# Nanobody variants against a GCN5 N-acetyltransferase

The target was the N-acetyltransferase GCN5 from Paenibacillaceae: MSSLHYFPMTEDYASIIAKWTYDEPYSLYSMDGDEDTIAEFMNGDYFYALDNDNVLIGYICTGNSARVPGGYDIGIYHHDTYIDFGLGLHPEFTGKGMGSGFVTSSLEFIRERYQVTDIQLVVATFNERAIKVYERAGFVKGPLFQSKVGDQDIDFIVMRYSMQA

The starting nanobody, numbered sequentially along its chain, was: EVQLLESGGGEVQPGGSLRLSCAASGFDISTKDVSWYRQAPGKQREWVSTIYSSGSTQYAESVKGRFTISRDNAKNTLYLQMSSLRAEDTAVYYCAKLSTPGGFHGQSVSSWGQGTLVTVKP

Backbone model:
Amino acid sequence: MSSLHYFPMTEDYASIIAKWTYDEPYSLYSMDGDEDTIAEFMNGDYFYALDNDNVLIGYICTGNSARVPGGYDIGIYHHDTYIDFGLGLHPEFTGKGMGSGFVTSSLEFIRERYQVTDIQLVVATFNERAIKVYERAGFVKGPLFQSKVGDQDIDFIVMRYSMQA
Amino acid sequence: EVQLLESGGGEVQPGGSLRLSCAASGFDISTKDVSWYRQAPGKQREWVSTIYSSGSTQYAESVKGRFTISRDNAKNTLYLQMSSLRAEDTAVYYCAKLSTPGGFHGQSVSSWGQGTLVTVKP
């Protein structure tokens, strides 16, 4: 994967990303192009990533936008040690080995921008592909918990990364 | 523009009851998932209850059987009926609109209200 460049989200890119859909079993991550979804991408927590050819690779977010409702119940958001992190790879690049480079590049961006040593994410347990990518990047599995997405119960796992490791 | 305006907070004795309201504008409350959160002094914000667009409800274990979430779609208003209040329920209570499901997180909080203070006297 070529070098990635990260930019604050814009309305144009938010509109494009908000229409992304994913094939089964990943359809949970699909978005509807709704004004609410675009407004979330424009809330100040999101960046988009381009490669050297200006191809849109994916998006990242940090902070409250990376948190899921069920995580509050088990207290994983009751600390000031970790920055909460999330990312979405462009649907056309999923399953093609590009996830590791995107995660690694994104961790470098977060470290440089936020001067942090510890990063936390949550991921649905059915997404074994992403969990393997995060483990290869140095994330370690943490607690399991449930969170509703709509009114569906979805199992999540916390994963944590320390820059010192 | 989404706005969420909480009201109904105040002081109450242990064992007492309060009803919180959240007037929503900029979206149709019946089509989105909406929640109550609370933040006690010196603590992180914690989830209390959600009513989903389907009408199903969910509660934090600490409030089950004591709190009831509801909505009035005609008034575009979310409610939290609180009973059997305890000192540990003292917090600022926030109304929250959840994001449309999707994206890496599955669902997050897209908008917060300003909060209303509930104080349960010792």

All structures and binding changes described here were predicted by computation, and none was observed experimentally.

## CDR2 and the center of CDR3

The first variant combined Q58D in CDR2 with F104P in CDR3. Gln58 had rested against target Lys148, while Phe104 had contacted target Tyr59, Cys61, Ala66, Gly86 and Leu87, its backbone hydrogen-bonding to Tyr59. The pair was predicted to improve binding and became the working design. Asp58 formed a salt bridge with Lys148, and Pro104 stayed against Tyr59, Gly86 and Leu87. Either charge pairing or a stiffer loop may have helped.

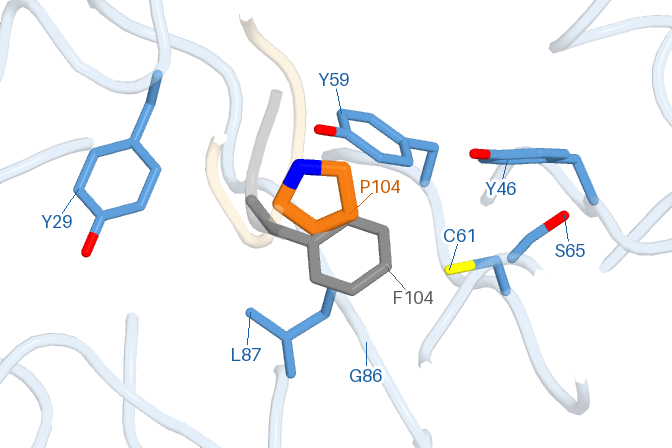
F104P near target Tyr59, Gly86 and Leu87, with the old side chain gray, the new one orange and target residues blue. In every panel, a dashed line is a polar contact in that particular model; the description keeps to bonds found in a majority of the models.

H105S replaced a histidine that lay against target Ala66, Val68 and Val122 and hydrogen-bonded to the backbones of Ala66 and Val122. Predicted binding was essentially unchanged, and His105 was retained. Serine only grazed the target, suggesting that the histidine's contacts brought little net benefit.

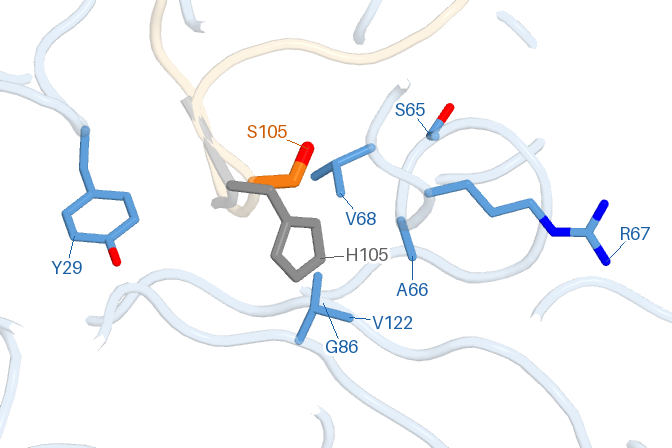
H105S near target Ala66, Val68 and Val122.

P104V altered the proline seated on target strand residues Tyr59, Gly86 and Leu87. It was computed to be unfavorable. Valine kept those partners, touched target Cys61 and restored the backbone hydrogen bond to Tyr59, so contacts did not explain the result. Proline's ring may have held the loop in a useful shape.

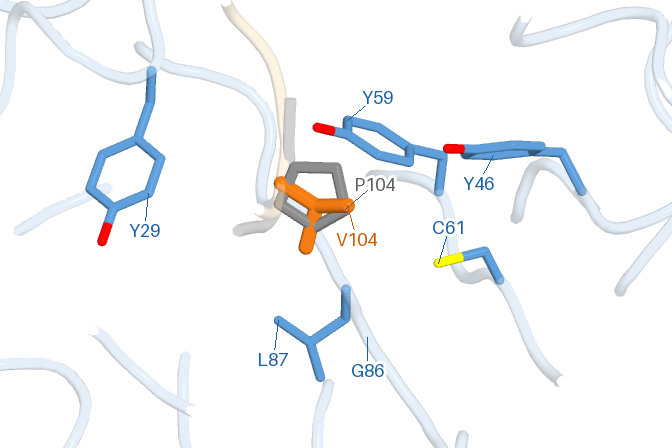
P104V beside target Tyr59, Cys61, Gly86 and Leu87.

T100D changed a CDR3 threonine that hydrogen-bonded to target Asp36. The result was a predicted loss. Although the aspartate bonded to target Thr37, it sat near target Asp32, Asp34 and Asp36, whose negative charges probably repelled it.

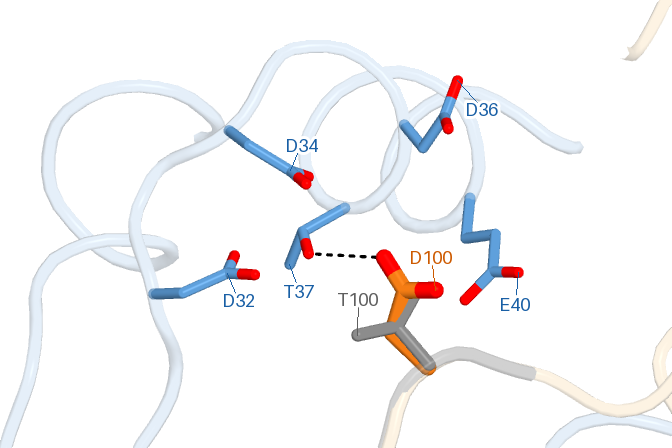
T100D among target Asp32, Asp34, Asp36 and Thr37.

H105F put phenylalanine in place of the histidine contacting target Ala66, Val68 and Val122. It was predicted to impair binding severely, and no reliable complex emerged. Since serine had been tolerated, the larger, nonpolar ring was a likelier cause than the missing hydrogen bonds.

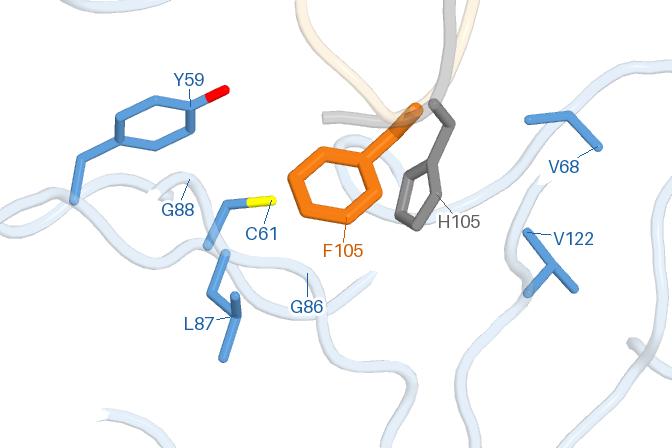
H105F near target Val68, Gly86 and Val122.

## CDR1 and the length of CDR3

K32Q and G106E were introduced together. In CDR1, Lys32 had formed salt bridges with target Asp34 and Asp36, while Gly106 in CDR3 had brushed target Leu28, Tyr29 and Val149. A large predicted loss followed, with no well-defined binding position. Removing a positive charge from an acidic patch or crowding glutamate against nonpolar residues could each have been responsible.

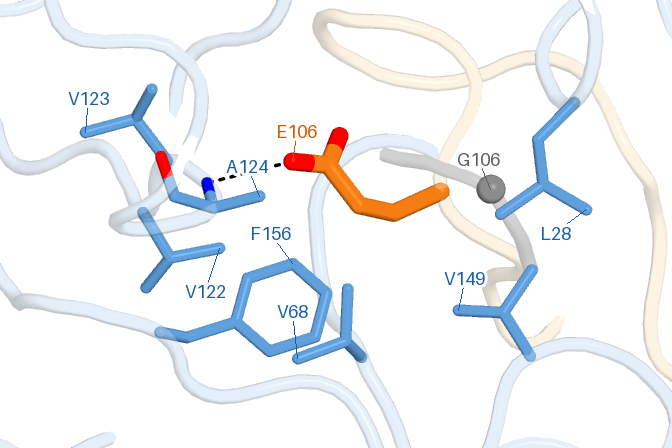
G106E near target Leu28, Val122, Val149 and Phe156.

L98Y enlarged a CDR3 leucine that scarcely reached target Glu40 and Pro69. The edit was computed to be favorable and entered the working design. Tyr98 settled against Pro69, probably because its aromatic face offered a broad surface for the proline ring.

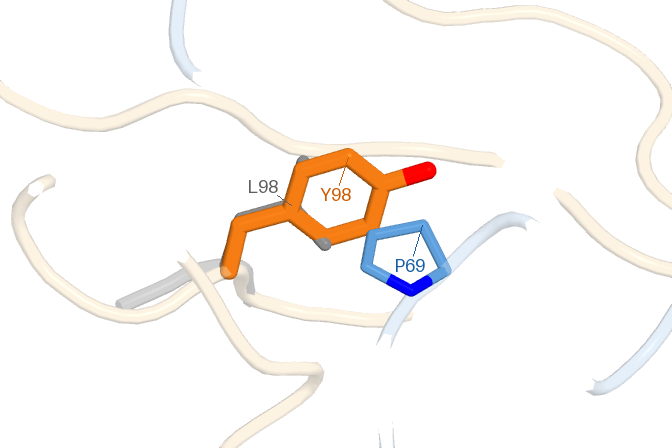
L98Y beside target Pro69.

The next variant paired D33T in CDR1 with G103Y in CDR3. Asp33 had lightly touched target Gly150, and Gly103 had shared a backbone hydrogen bond with target Tyr29. The pair was computed to be strongly unfavorable, and the nanobody could not be placed with confidence. Tyrosine may have obstructed the close backbone approach that glycine allowed, although its effect was not isolated.

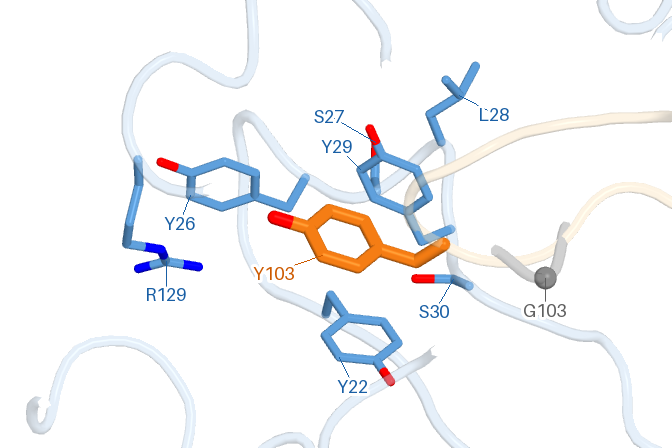
G103Y laid onto the earlier design's pose, near target Leu28, Tyr29 and Ser30.

V109T exchanged a methyl group for a hydroxyl in CDR3. Val109 had lain against target Pro69 and Tyr72 and paired its backbone with that of target Arg67. This edit gave a predicted gain and was carried forward. Threonine preserved those contacts and added hydrogen bonds to Tyr72 and the Arg67 backbone, apparently satisfying polar groups with little change in shape. Binder framework residues Tyr37 and Arg45 also met Tyr72, whereas binder Asp58 lost its salt bridge and His105 its bond to target Ala66.

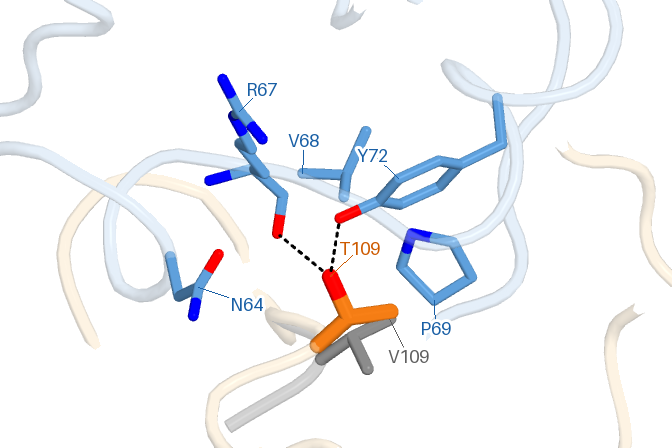
V109T beside target Arg67, Pro69 and Tyr72.

Y98L was then combined with G102H. Tyr98 had rested on target Pro69, and Gly102 had skimmed the target from Leu28 to Met31. The variant was predicted to impair binding greatly. Leu98 still contacted Pro69, while His102 pressed against target Met31, Glu40 and Phe41 and hydrogen-bonded to target Tyr46. However, the backbone bond between binder Gly103 and target Tyr29 disappeared. Histidine may have displaced the loop, compounding the reversal of L98Y.

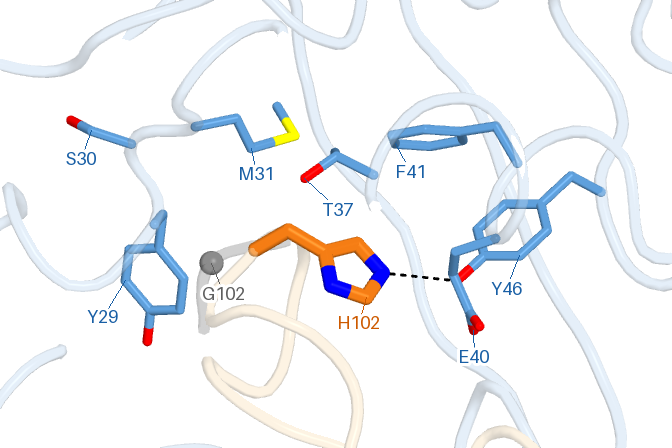
G102H among target Met31, Glu40, Phe41 and Tyr46.

S99R and P104L replaced the serine lying against target Glu40 and the proline on target Tyr59, Gly86 and Leu87. The predicted loss was large, and the bound arrangement was uncertain. Arginine's bulk or the removal of proline's constraint might have been responsible, but no contacts were available to distinguish them.

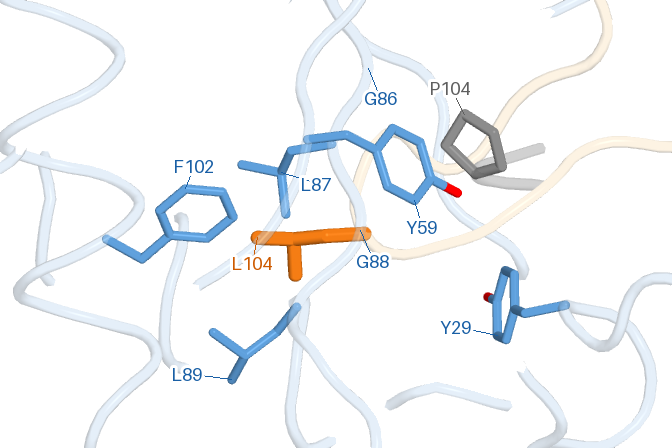
P104L laid onto the earlier design's pose, near target Tyr59, Gly86 and Leu87.

P104Y changed only that proline, again at target Tyr59, Gly86 and Leu87. It was computed to be highly unfavorable and yielded no dependable complex. Phenylalanine had been accommodated in the starting design, so size alone was an incomplete explanation. Tyrosine plausibly combined lost rigidity with a hydroxyl that was difficult to bury.

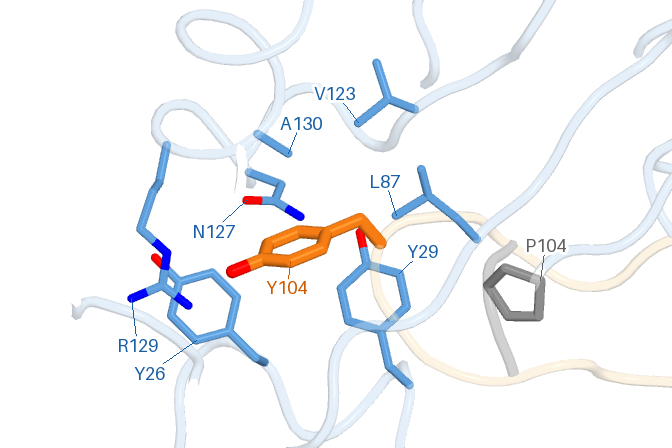
P104Y laid onto the earlier design's pose, near target Tyr29, Leu87 and Val123.

## The CDR3 flanks and neighboring CDR1

K97R and S110D altered opposite ends of CDR3, where Lys97 had formed a salt bridge and Ser110 a hydrogen bond with target Glu40. Together they were predicted to improve binding, and both joined the working design. Their own contacts did not explain this, as Arg97 hardly reached Glu40 and Asp110 brought a like charge near it. The benefit may have been indirect, since Glu40 now formed a salt bridge with binder Lys32 and hydrogen bonds with binder Thr100.

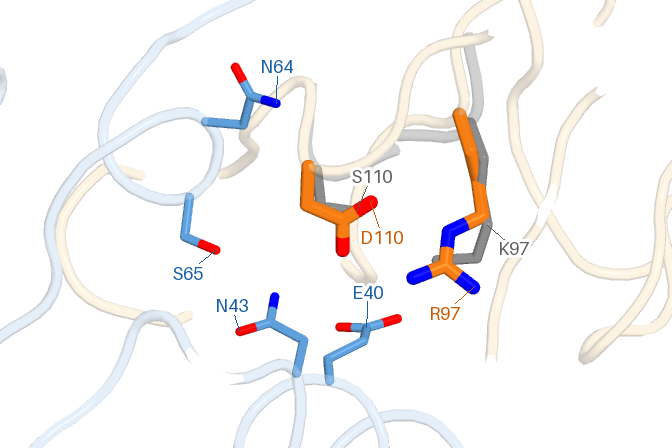
K97R and S110D near target Glu40, Asn43, Asn64 and Ser65.

K32W and D33N changed adjacent CDR1 residues. Lys32 had made salt bridges with target Asp36 and Glu40, while Asp33 had only marginal contact with target Gly150. The variant showed a large predicted loss and could not be reliably positioned. Removal of the lysine's charge was a plausible cause, as with K32Q, although neither edit was tested alone.

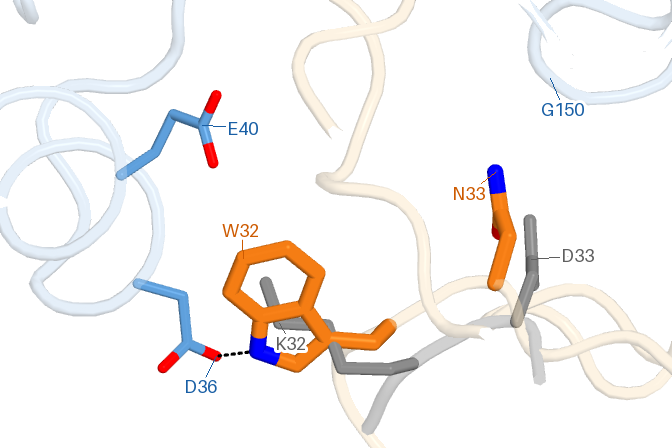
K32W and D33N near target Asp36, Glu40 and Gly150.

D33R was paired with T109I. Asp33 had grazed target Gly150, while Thr109 had contacted target Pro69 and hydrogen-bonded to target Arg67 and Tyr72. The combination was predicted to impair binding sharply. Arg33 bonded to the backbone of target Lys148, but Ile109 kept only its packing against Pro69 and Tyr72, and binder Lys32 lost its salt bridge to target Glu40. Losing threonine's hydrogen bonds probably contributed, though the charge reversal in CDR1 may also have mattered.

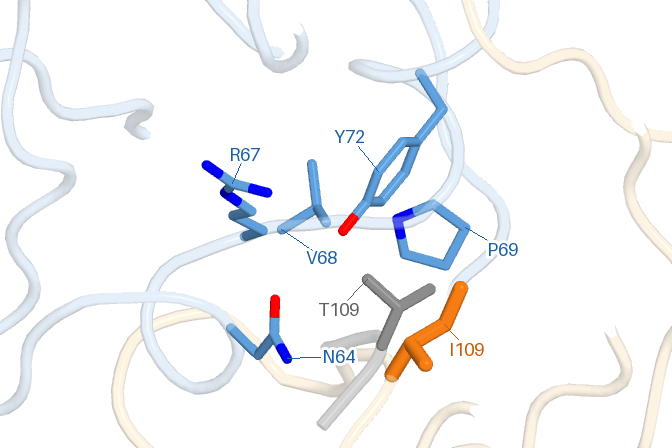
T109I beside target Arg67, Pro69 and Tyr72.

## The interface as a whole

The best design carried Q58D, K97R, L98Y, F104P, V109T and S110D, which together gave a large predicted gain over the start and a confidently modelled interface.

Its sequence was: EVQLLESGGGEVQPGGSLRLSCAASGFDISTKDVSWYRQAPGKQREWVSTIYSSGSTDYAESVKGRFTISRDNAKNTLYLQMSSLRAEDTAVYYCARYSTPGGPHGQSTDSWGQGTLVTVKP

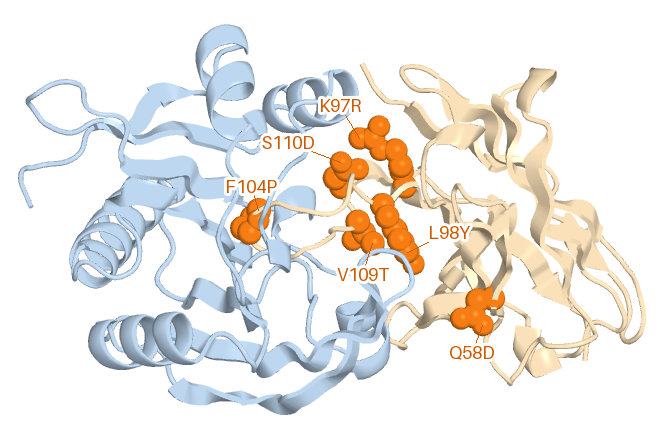
The final complex, with the target pale blue, the binder pale orange and side chains that differ from the start as orange spheres.

The predictions favored an interface carried mainly by CDR3. At its center they preferred proline at 104 against the target strands, with glycines retained at 102, 103 and 106 and either histidine or serine at 105. The target surface around Arg67, Pro69 and Tyr72 suited an aromatic ring at binder position 98 and a small hydroxyl-bearing side chain at 109, supported by framework Tyr37, Arg45 and Trp112. The acidic target helix bearing Asp36 and Glu40 appeared to suit a positive charge at binder position 32 and a neutral hydrogen-bonding residue at 100. Binder Arg97 and Asp110 were supported only as a pair.

The predictions argued against aspartate at binder position 100, phenylalanine at 105 and replacement of Pro104. Less certainly, because the edits came in pairs, they also argued against enlarging the CDR3 glycines or giving up Lys32, Asp33 or Ser99.